# Substitutions in a nanobody against an exonuclease domain-containing protein

The target is an exonuclease domain-containing protein from Pseudomonadota, or possibly one domain of it.

Target sequence: MYSNDRSGHEWVPVILDIEASGFGRGSYPVEIGFALPDGSVHCTLIRPQEHWTHWSEQAARLHKITRESLFESGKPCHEVARWLNQHLRGHIVYSDAWGHDLSWLGALFEEAQAPQLFRLEALATVLSDEQMKHWSSTRQRILDKLQLDRHRASTDARVIQLTYLFSRPGSGRQIEEGV

Starting nanobody, numbered sequentially rather than by an antibody scheme: QVQLVESGGGLVQAGGSLRLSCAASGRDFDLLTVGWFRQAPGKEREIVGAIRIVYGSTYYADSVRGRVTISRDYAQNTVYLQMNSLKPEDTAVYYCAAIRNYISLSELRPGDFDYWGQGTQVTVSS

Folding the sequences together gives this model.
């Protein structure tokens, strides 16, 4: 049974984000990051399987990860799967790219020969109409006001989590717009 | 730019309690991580604890764990440090500090913080 405690204004979603070799058939995850309810973030590179040969230069320009670095510094799929389960077991975890992330997680856990012990859900299912209305502007203000490393999946997960928190209706403070 | 002003320091007997306040002025209080530091005479400045404002998550140094609580008040843009069971070794100048970056709370050091208050003296008599 997965938990989703959204009671009150203090609920903070667990956010997961994945960088991949690209989009489309044969793509695979190269970096996974997540943000926990206390605001901590975690990430890891994933060592590709030998049969994972897909590679998009367009995607590489965005995430700045080289295939060589994945073999040098990435963790084996079984280690990544265990690590994800350790942190996320029993949670409902949210993503803004649910369909792609579900497929990439599936590839990872299949190679790891391990069960996924958490549930992945689309972030949109927990956004109010007000949050959807102001999402892009809220996200941009967060990016403008914080100095974040824009090239990591954990940073993207943090930005998504902060955007959720600052876009909630009735929060005690809003991020100020320019004068 | 954030300006921080501490208040609430003073003289207290050992075993007593004291609440320090850190009033923040400037924009975007909710984006801040606020830390409490202290410096006793002749010693280096050390972390007491910290809070990520929008998350409410806190960290406490081992030397004070169980005796202090950090909280926030959105209406007054203020962070509190409640100190209980005070000991003479808690005597120090207490500083609040703030940063607009997310560093692991247990790894925070004075050099990570961009904005500092002027400090408030806490003296615990034996």
């Amino acid at each position: 049974m997965y938990s989703n405690d959204r009671s009150g204004h203090e609920w903070v979603p667990v956010i997961l984000d994945i960088e991949a070799s690209g989009f489309g058939r044969g793509s695979y995850p190269v970096e996974i990051g997540f943000a926990l309810p206390d605001g901590s973030v975690h990430c890891t590179l994933i060592r590709p399987q030998e049969h994972w040969t897909h590679w998009s230069e367009q995607a590489a320009r965005l995430h700045k990860i080289t295939r060589e670095s994945l073999f040098e510094s990435g963790k084996p799929c079984h280690e990544v799967a265990r690590w994800l389960n350790q942190h996320l077991r029993g949670h409902i975890v949210y993503s803004d790219a649910w369909g792609h992330d579900l497929s990439w997680l599936g590839a990872l856990f299949e190679e790891a020969q391990a069960p996924q012990l958490f549930r992945l859900e689309a972030l949109a299912t927990v956004l109010s109409d007000e949050q959807m209305k102001h999402w892009s502007s809220t996200r941009q203000r967060i990016l403008d006001k914080l100095q974040l490393d824009r090239h990591r999946a954990s940073t993207d997960a943090r930005v998504i989590q902060l955007t959720y928190l600052f876009s909630r209706p009735g929060s005690g403070r809003q991020i100020e717009e320019g004068v | 730019q954030v300006q921080l002003v501490e208040s609430g320091g003073g003289l207290v007997q050992a075993g007593g309690s004291l609440r320090l306040s850190c009033a923040a002025s400037g924009r975007d209080f909710d984006l801040l991580t606020v830390g409490w530091f202290r410096q006793a005479p002749g010693k280096e400045r050390e972390i007491v604890g910290a809070i990520r404002i929008v998350y409410g998550s806190t960290y406490y140094a081992d030397s004070v764990r169980g005796r202090v609580t950090i909280s926030r008040d959105y209406a007054q843009n203020t962070v509190y440090l409640q100190m209980n069971s005070l000991k003479p070794e808690d005597t120090a100048v207490y500083y609040c500090a703030a940063i607009r970056n997310y560093i692991s709370l247990s790894e925070l050091r004075p050099g990570d913080f961009d904005y500092w208050g002027q400090g408030t003296q806490v003296t615990v008599s034996s």

All structures and binding effects described here are computed, not measured.

## 1. D30Y

With D30Y in CDR1, the design scores below the starting nanobody, which remains the working design. The aspartate lies against target F166 and R173, whereas tyrosine keeps only F166, and binder R27 now sits near the like charge of target K145. A small acidic residue may suit these basic surroundings better.

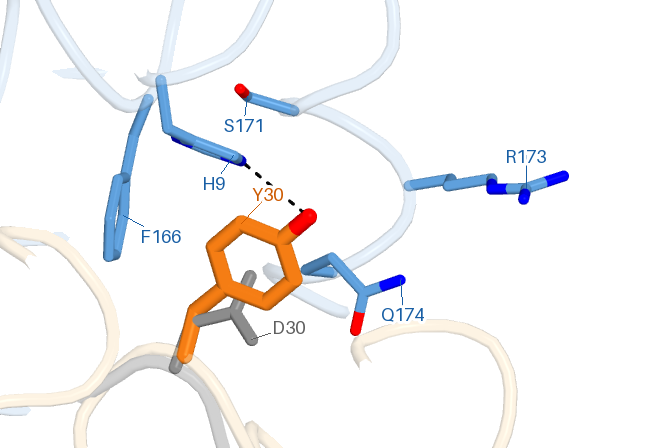
D30Y, with the old side chain in gray, the new one in orange and target residues, including F166 and R173, in blue. Each close-up shows one of several predicted models, with close polar atoms joined by dashes; the description keeps to bonds found in a majority of the models.

## 2. R27S and Y55D

Pairing R27S in CDR1 with Y55D in CDR2 is predicted to be severely damaging. Beforehand, R27 forms a salt bridge with target E176, while Y55 rests among target V12, D38, G39, L162 and L165 and hydrogen-bonds to Q161. The variant cannot be placed reliably. A carboxylate probably fits the tyrosine's partly hydrophobic site poorly, although either substitution could contribute.

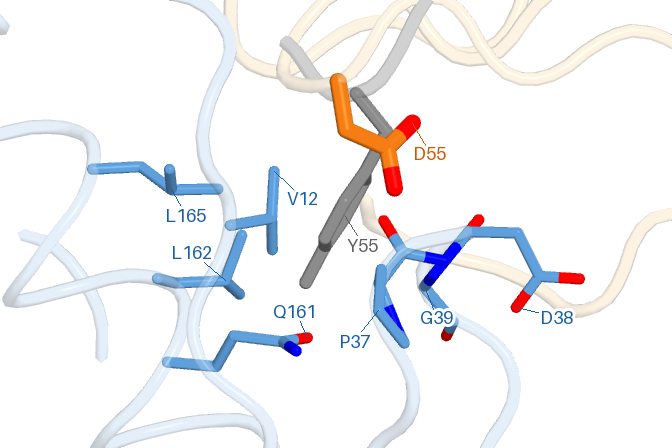
Y55D laid onto the earlier pose, near target V12, D38, Q161 and L165.

## 3. I99A and G111S

The design carrying I99A and G111S, both in CDR3, is expected to be a stronger binder, and it becomes the working design. Neither position steadily touches the target before or after. Elsewhere, binder L31 exchanges target L146 for L162, binder Y102 exchanges L146 for S40, and binder R52 gains target G39 while escaping the positive charge of target R158. The effect appears indirect, perhaps through loop shape, and cannot be assigned to either substitution.

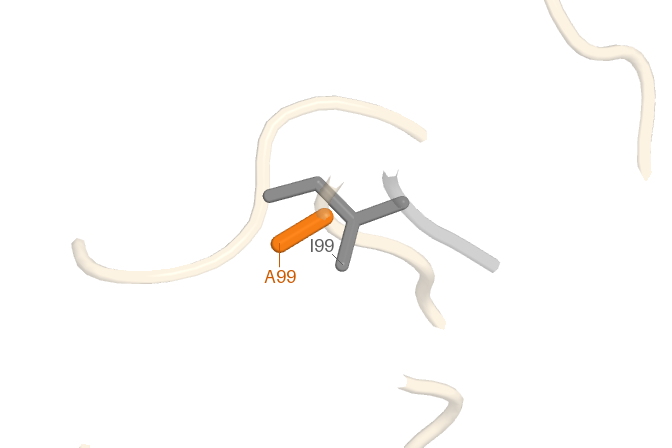
I99A, with no target residue close enough to be drawn.

## 4. D28Y

D28Y in CDR1 scores far below the working design. The aspartate lies against target K145 and forms a salt bridge with it; with tyrosine, no dependable binding mode emerges. Loss of the charge pair is a likely cause, possibly compounded by the ring's bulk.

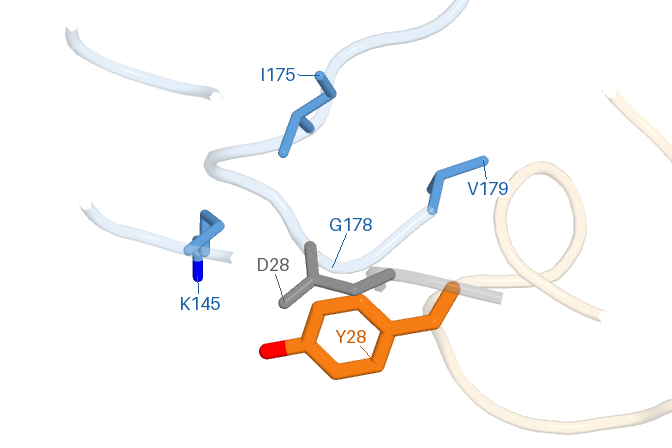
D28Y beside target K145, I175 and V179.

## 5. R100I

The CDR3 substitution R100I is predicted to be advantageous and joins I99A and G111S in the working design. Arginine only grazes target K145, L146 and R158, whereas the isoleucine's backbone hydrogen-bonds to R158. Since that bond does not involve the new side chain, the gain may come chiefly from removing a positive charge beside basic target residues.

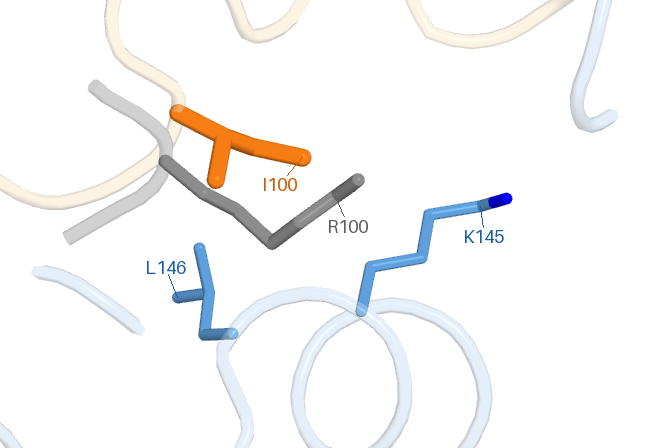
R100I near target K145 and L146.

## 6. Y102L

With Y102L in CDR3, the nanobody is expected to be a much weaker binder. In the working design, this tyrosine contacts target S40, V41 and R158 and hydrogen-bonds to the V41 backbone. The leucine variant has no trustworthy pose, plausibly because a shorter aliphatic side chain offers this target strand neither a flat ring nor a hydroxyl.

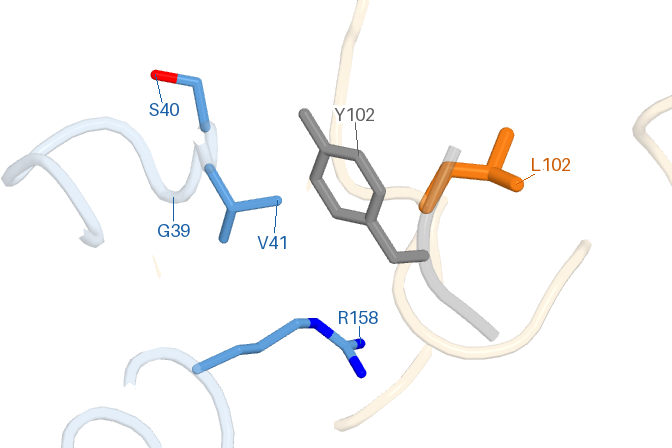
Y102L laid onto the earlier pose, with target S40, V41 and R158.

## 7. Y55H

Y55H in CDR2 is predicted to be highly damaging. Tyrosine bonds to target Q161 while lying against V12, L162 and L165, but the placement of the histidine variant is uncertain. Although aromatic, histidine is smaller and more polar, and may be unable to fill the site and reach the glutamine.

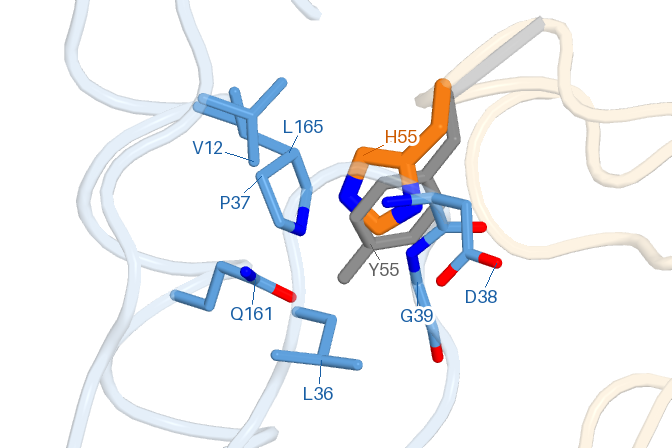
Y55H superimposed on the earlier pose, among target V12, Q161 and L165.

## 8. R27H and N101T

Together, R27H in CDR1 and N101T in CDR3 score far below the working design. R27 by now has no stable partner, and histidine merely brushes target K145. Threonine gives up the marginal contacts of N101 with target L146 and R158.

The clearer losses lie elsewhere: binder L31 leaves target L162, and binder Y102 loses its packing and hydrogen bond with target V41. A β-branched residue at 101 might displace the adjacent tyrosine, but the effects of the two substitutions are not separated.

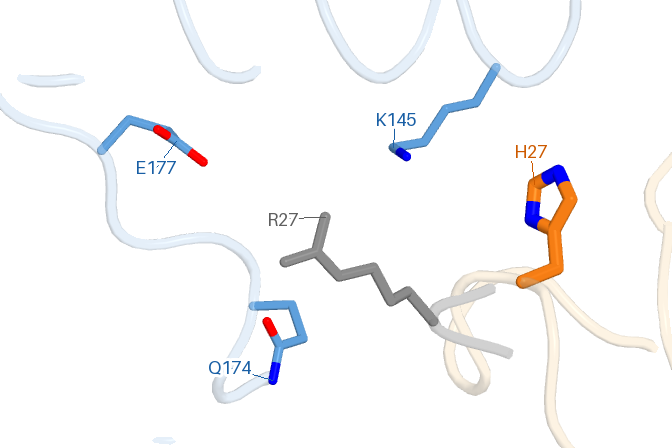
R27H near target K145, Q174 and E177.

## 9. I100G

I100G in CDR3 is predicted to be tolerated, scoring about level with the working design, which keeps isoleucine. Glycine loses the backbone hydrogen bond to target R158 and makes no lasting contact. Neither that bond nor isoleucine's bulk therefore seems essential, which supports the inference that R100I helps by removing arginine.

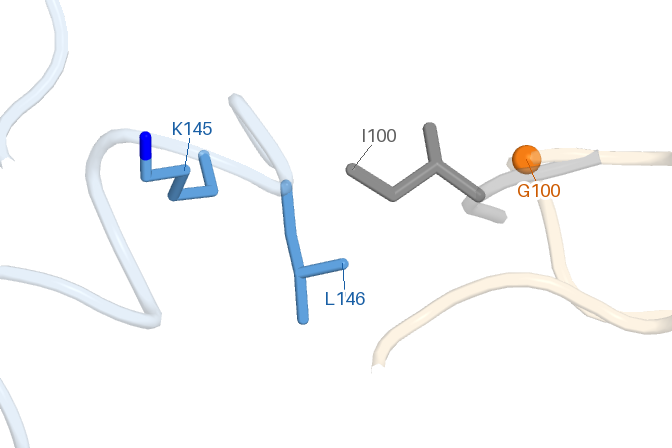
I100G near target K145 and L146.

## 10. Y55K

A much weaker binder is expected from Y55K in CDR2. The tyrosine's close fit against the target gives way to an unresolved binding mode. Lysine could in principle pair with target D38, but a flexible, charged chain apparently cannot replace a ring against the nonpolar V12, L162 and L165.

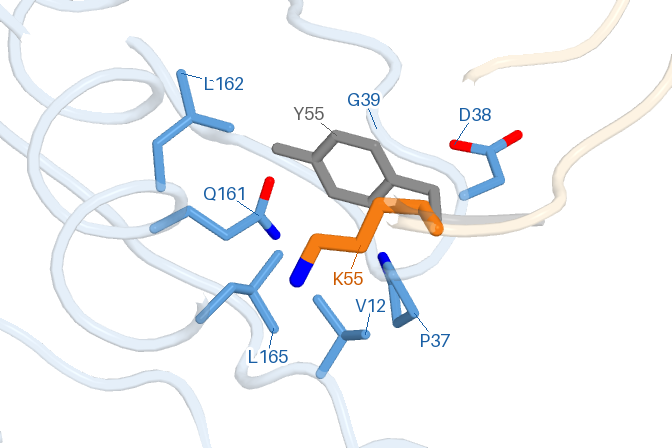
Y55K laid onto the earlier pose, with target V12, D38, L162 and L165.

## 11. R52N and A99S

The combination of R52N in CDR2 and A99S in CDR3 is predicted to be very damaging. R52 hydrogen-bonds to the backbone of target D38 and rests on G39, whereas asparagine scarcely reaches D38. Position 99 stays out of steady contact.

The nanobody shifts: its L31 loses target L162, and its Y102 loses target S40 and the bond to V41. New contacts from binder D30 and Y74 to target R173, and a salt bridge from binder R72 to target E10, do not compensate. Arginine's reach may help set the pose, although A99S could share responsibility.

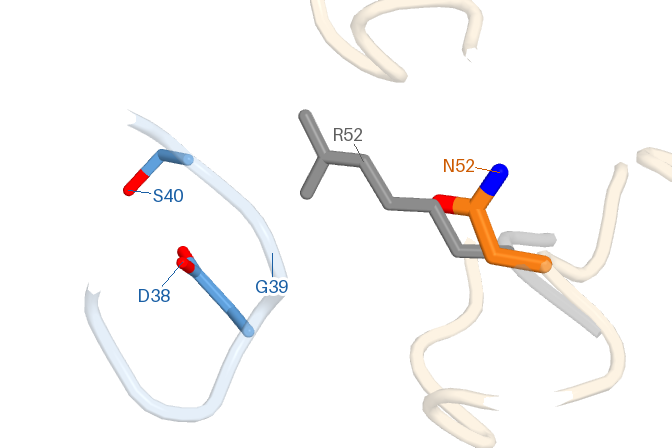
R52N beside target D38, G39 and S40.

## 12. Y55L

The Y55L design, altered in CDR2, scores far below the working design and yields no reliable complex. Leucine is chemically compatible with target V12, L162 and L165, but lacks tyrosine's flat shape and its side-chain hydrogen bond to Q161. Hydrophobicity alone thus appears insufficient.

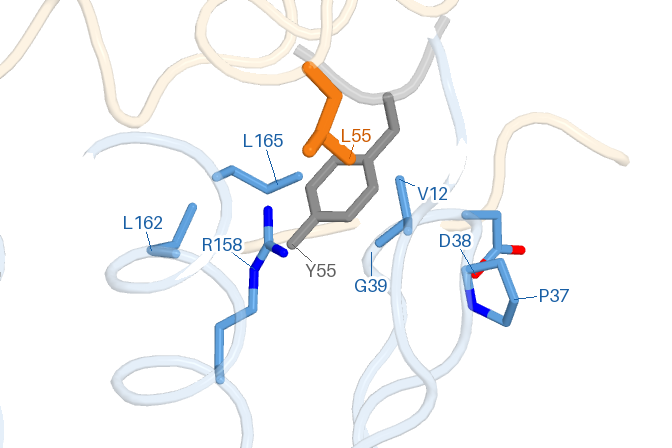
Y55L among target V12, D38, L162 and L165.

## 13. Y55S and I100W

Introducing Y55S in CDR2 with I100W in CDR3 is expected to give a far weaker binder. The original residues hydrogen-bond to target Q161 and R158, respectively; the variant's pose is too uncertain to assign contacts. Given the single substitutions at 55, losing tyrosine could suffice to explain this, leaving the effect of tryptophan unknown.

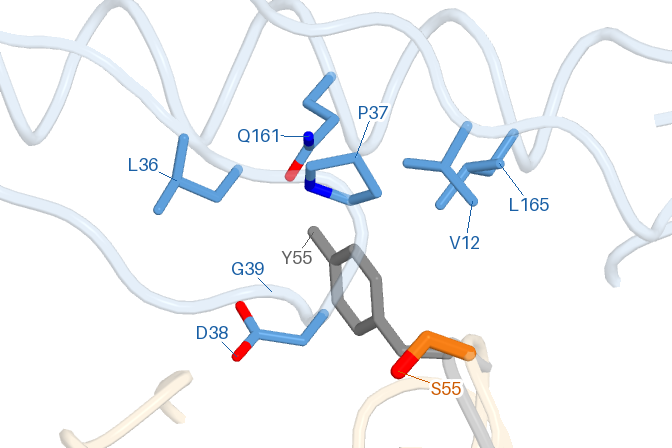
Y55S superimposed on the earlier pose, near target V12, Q161 and L165.

## 14. R27A and R52T

With R27A in CDR1 and R52T in CDR2, the nanobody scores far below the working design. Position 27 has no consistent partner in either form, but threonine loses the hold of R52 on target D38 and G39. The pose moves, separating binder L31 from target L162 and binder Y102 from target V41. The resemblance to design 11 implicates R52, though neither design changes it alone.

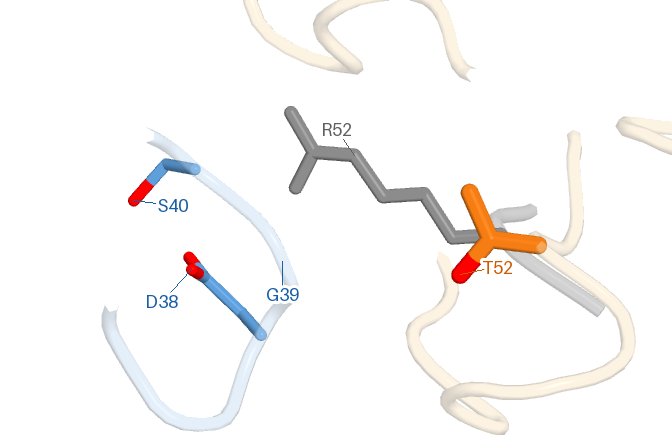
R52T beside target D38, G39 and S40.

## 15. G26L

G26L in CDR1 is predicted to be essentially neutral and is not carried forward. Neither glycine nor leucine engages the target steadily, which suggests that the added side chain finds room but no useful partner.

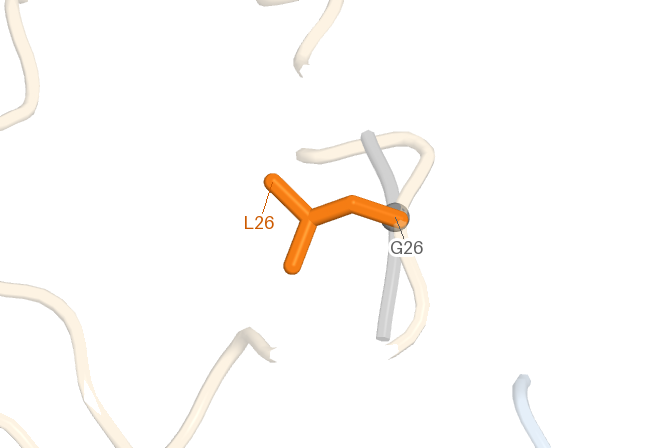
G26L, with no target residue near enough to be shown.

## 16. Y55T

The CDR2 substitution Y55T is predicted to be severely damaging. No convincing pose replaces the one in which tyrosine spans target D38, G39 and the helix bearing Q161. Threonine retains a hydroxyl, but presumably holds it too close to the backbone and leaves the ring's space empty.

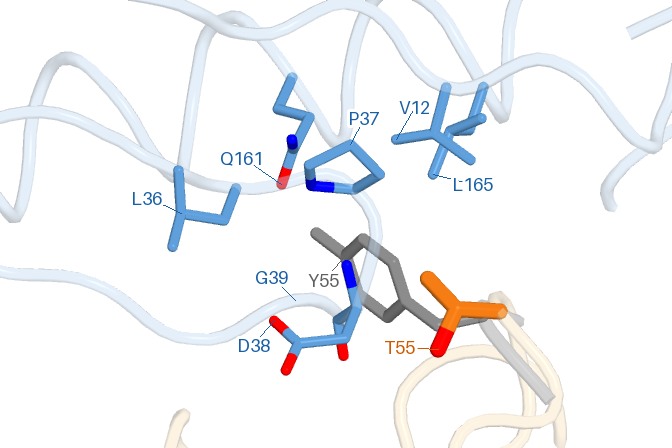
Y55T laid onto the earlier pose, with target D38, G39, Q161 and L165.

## 17. L31H

L31H in CDR1 is expected to make the nanobody a much weaker binder. Leucine nestles against target K145, L162 and F166, whereas the histidine variant cannot be positioned with confidence. A polar ring probably matches this largely nonpolar patch poorly.

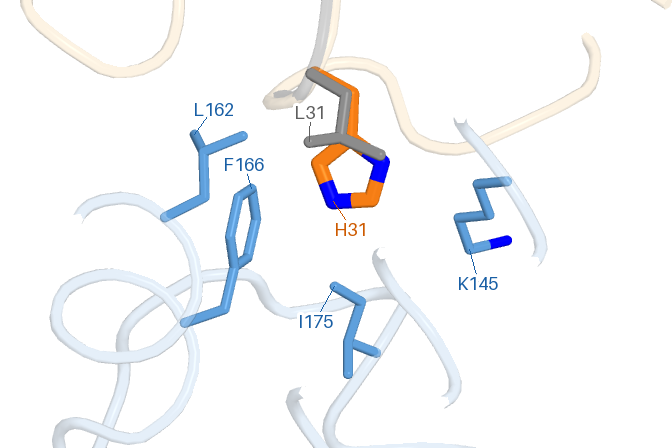
L31H superimposed on the earlier pose, beside target K145, L162 and F166.

## The resulting design and what the predictions favor

The best design is design 5, carrying I99A, R100I and G111S. It scores far above the starting nanobody, and its interface is predicted with confidence.

Final sequence: QVQLVESGGGLVQAGGSLRLSCAASGRDFDLLTVGWFRQAPGKEREIVGAIRIVYGSTYYADSVRGRVTISRDYAQNTVYLQMNSLKPEDTAVYYCAAAINYISLSELRPSDFDYWGQGTQVTVSS

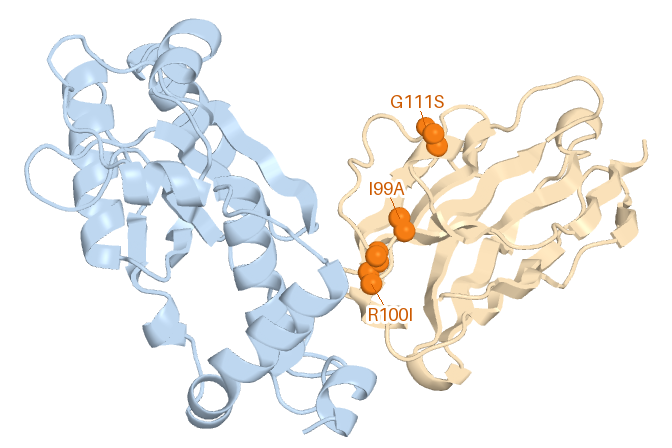
The whole final complex, with the target in pale blue, the binder in pale orange and the side chains that differ from the start as orange spheres.

The predictions favor tyrosine at binder position 55, where it combines hydrophobic packing with a hydrogen bond to target Q161. Histidine, lysine, leucine and threonine each score far below it, as do the paired designs containing aspartate or serine. A second tyrosine is favored at 102, against the target strand at S40 and V41, and probably a long arginine at 52, reaching the backbone of target D38. Binder V54 against target L165 and F166, S57 against target D38, and framework Y74 against target R173 also form part of the modelled interface, but are untested.

In CDR1, the predictions favor aspartate at 28 opposite target K145, nonpolar leucine at 31 against target L162 and F166, and aspartate over tyrosine at 30. In CDR3, they favor A99 with S111, and an uncharged isoleucine or glycine at 100. They argue against arginine at 100, beside target K145 and R158, and against changes that pull binder L31 and Y102 away from their partners.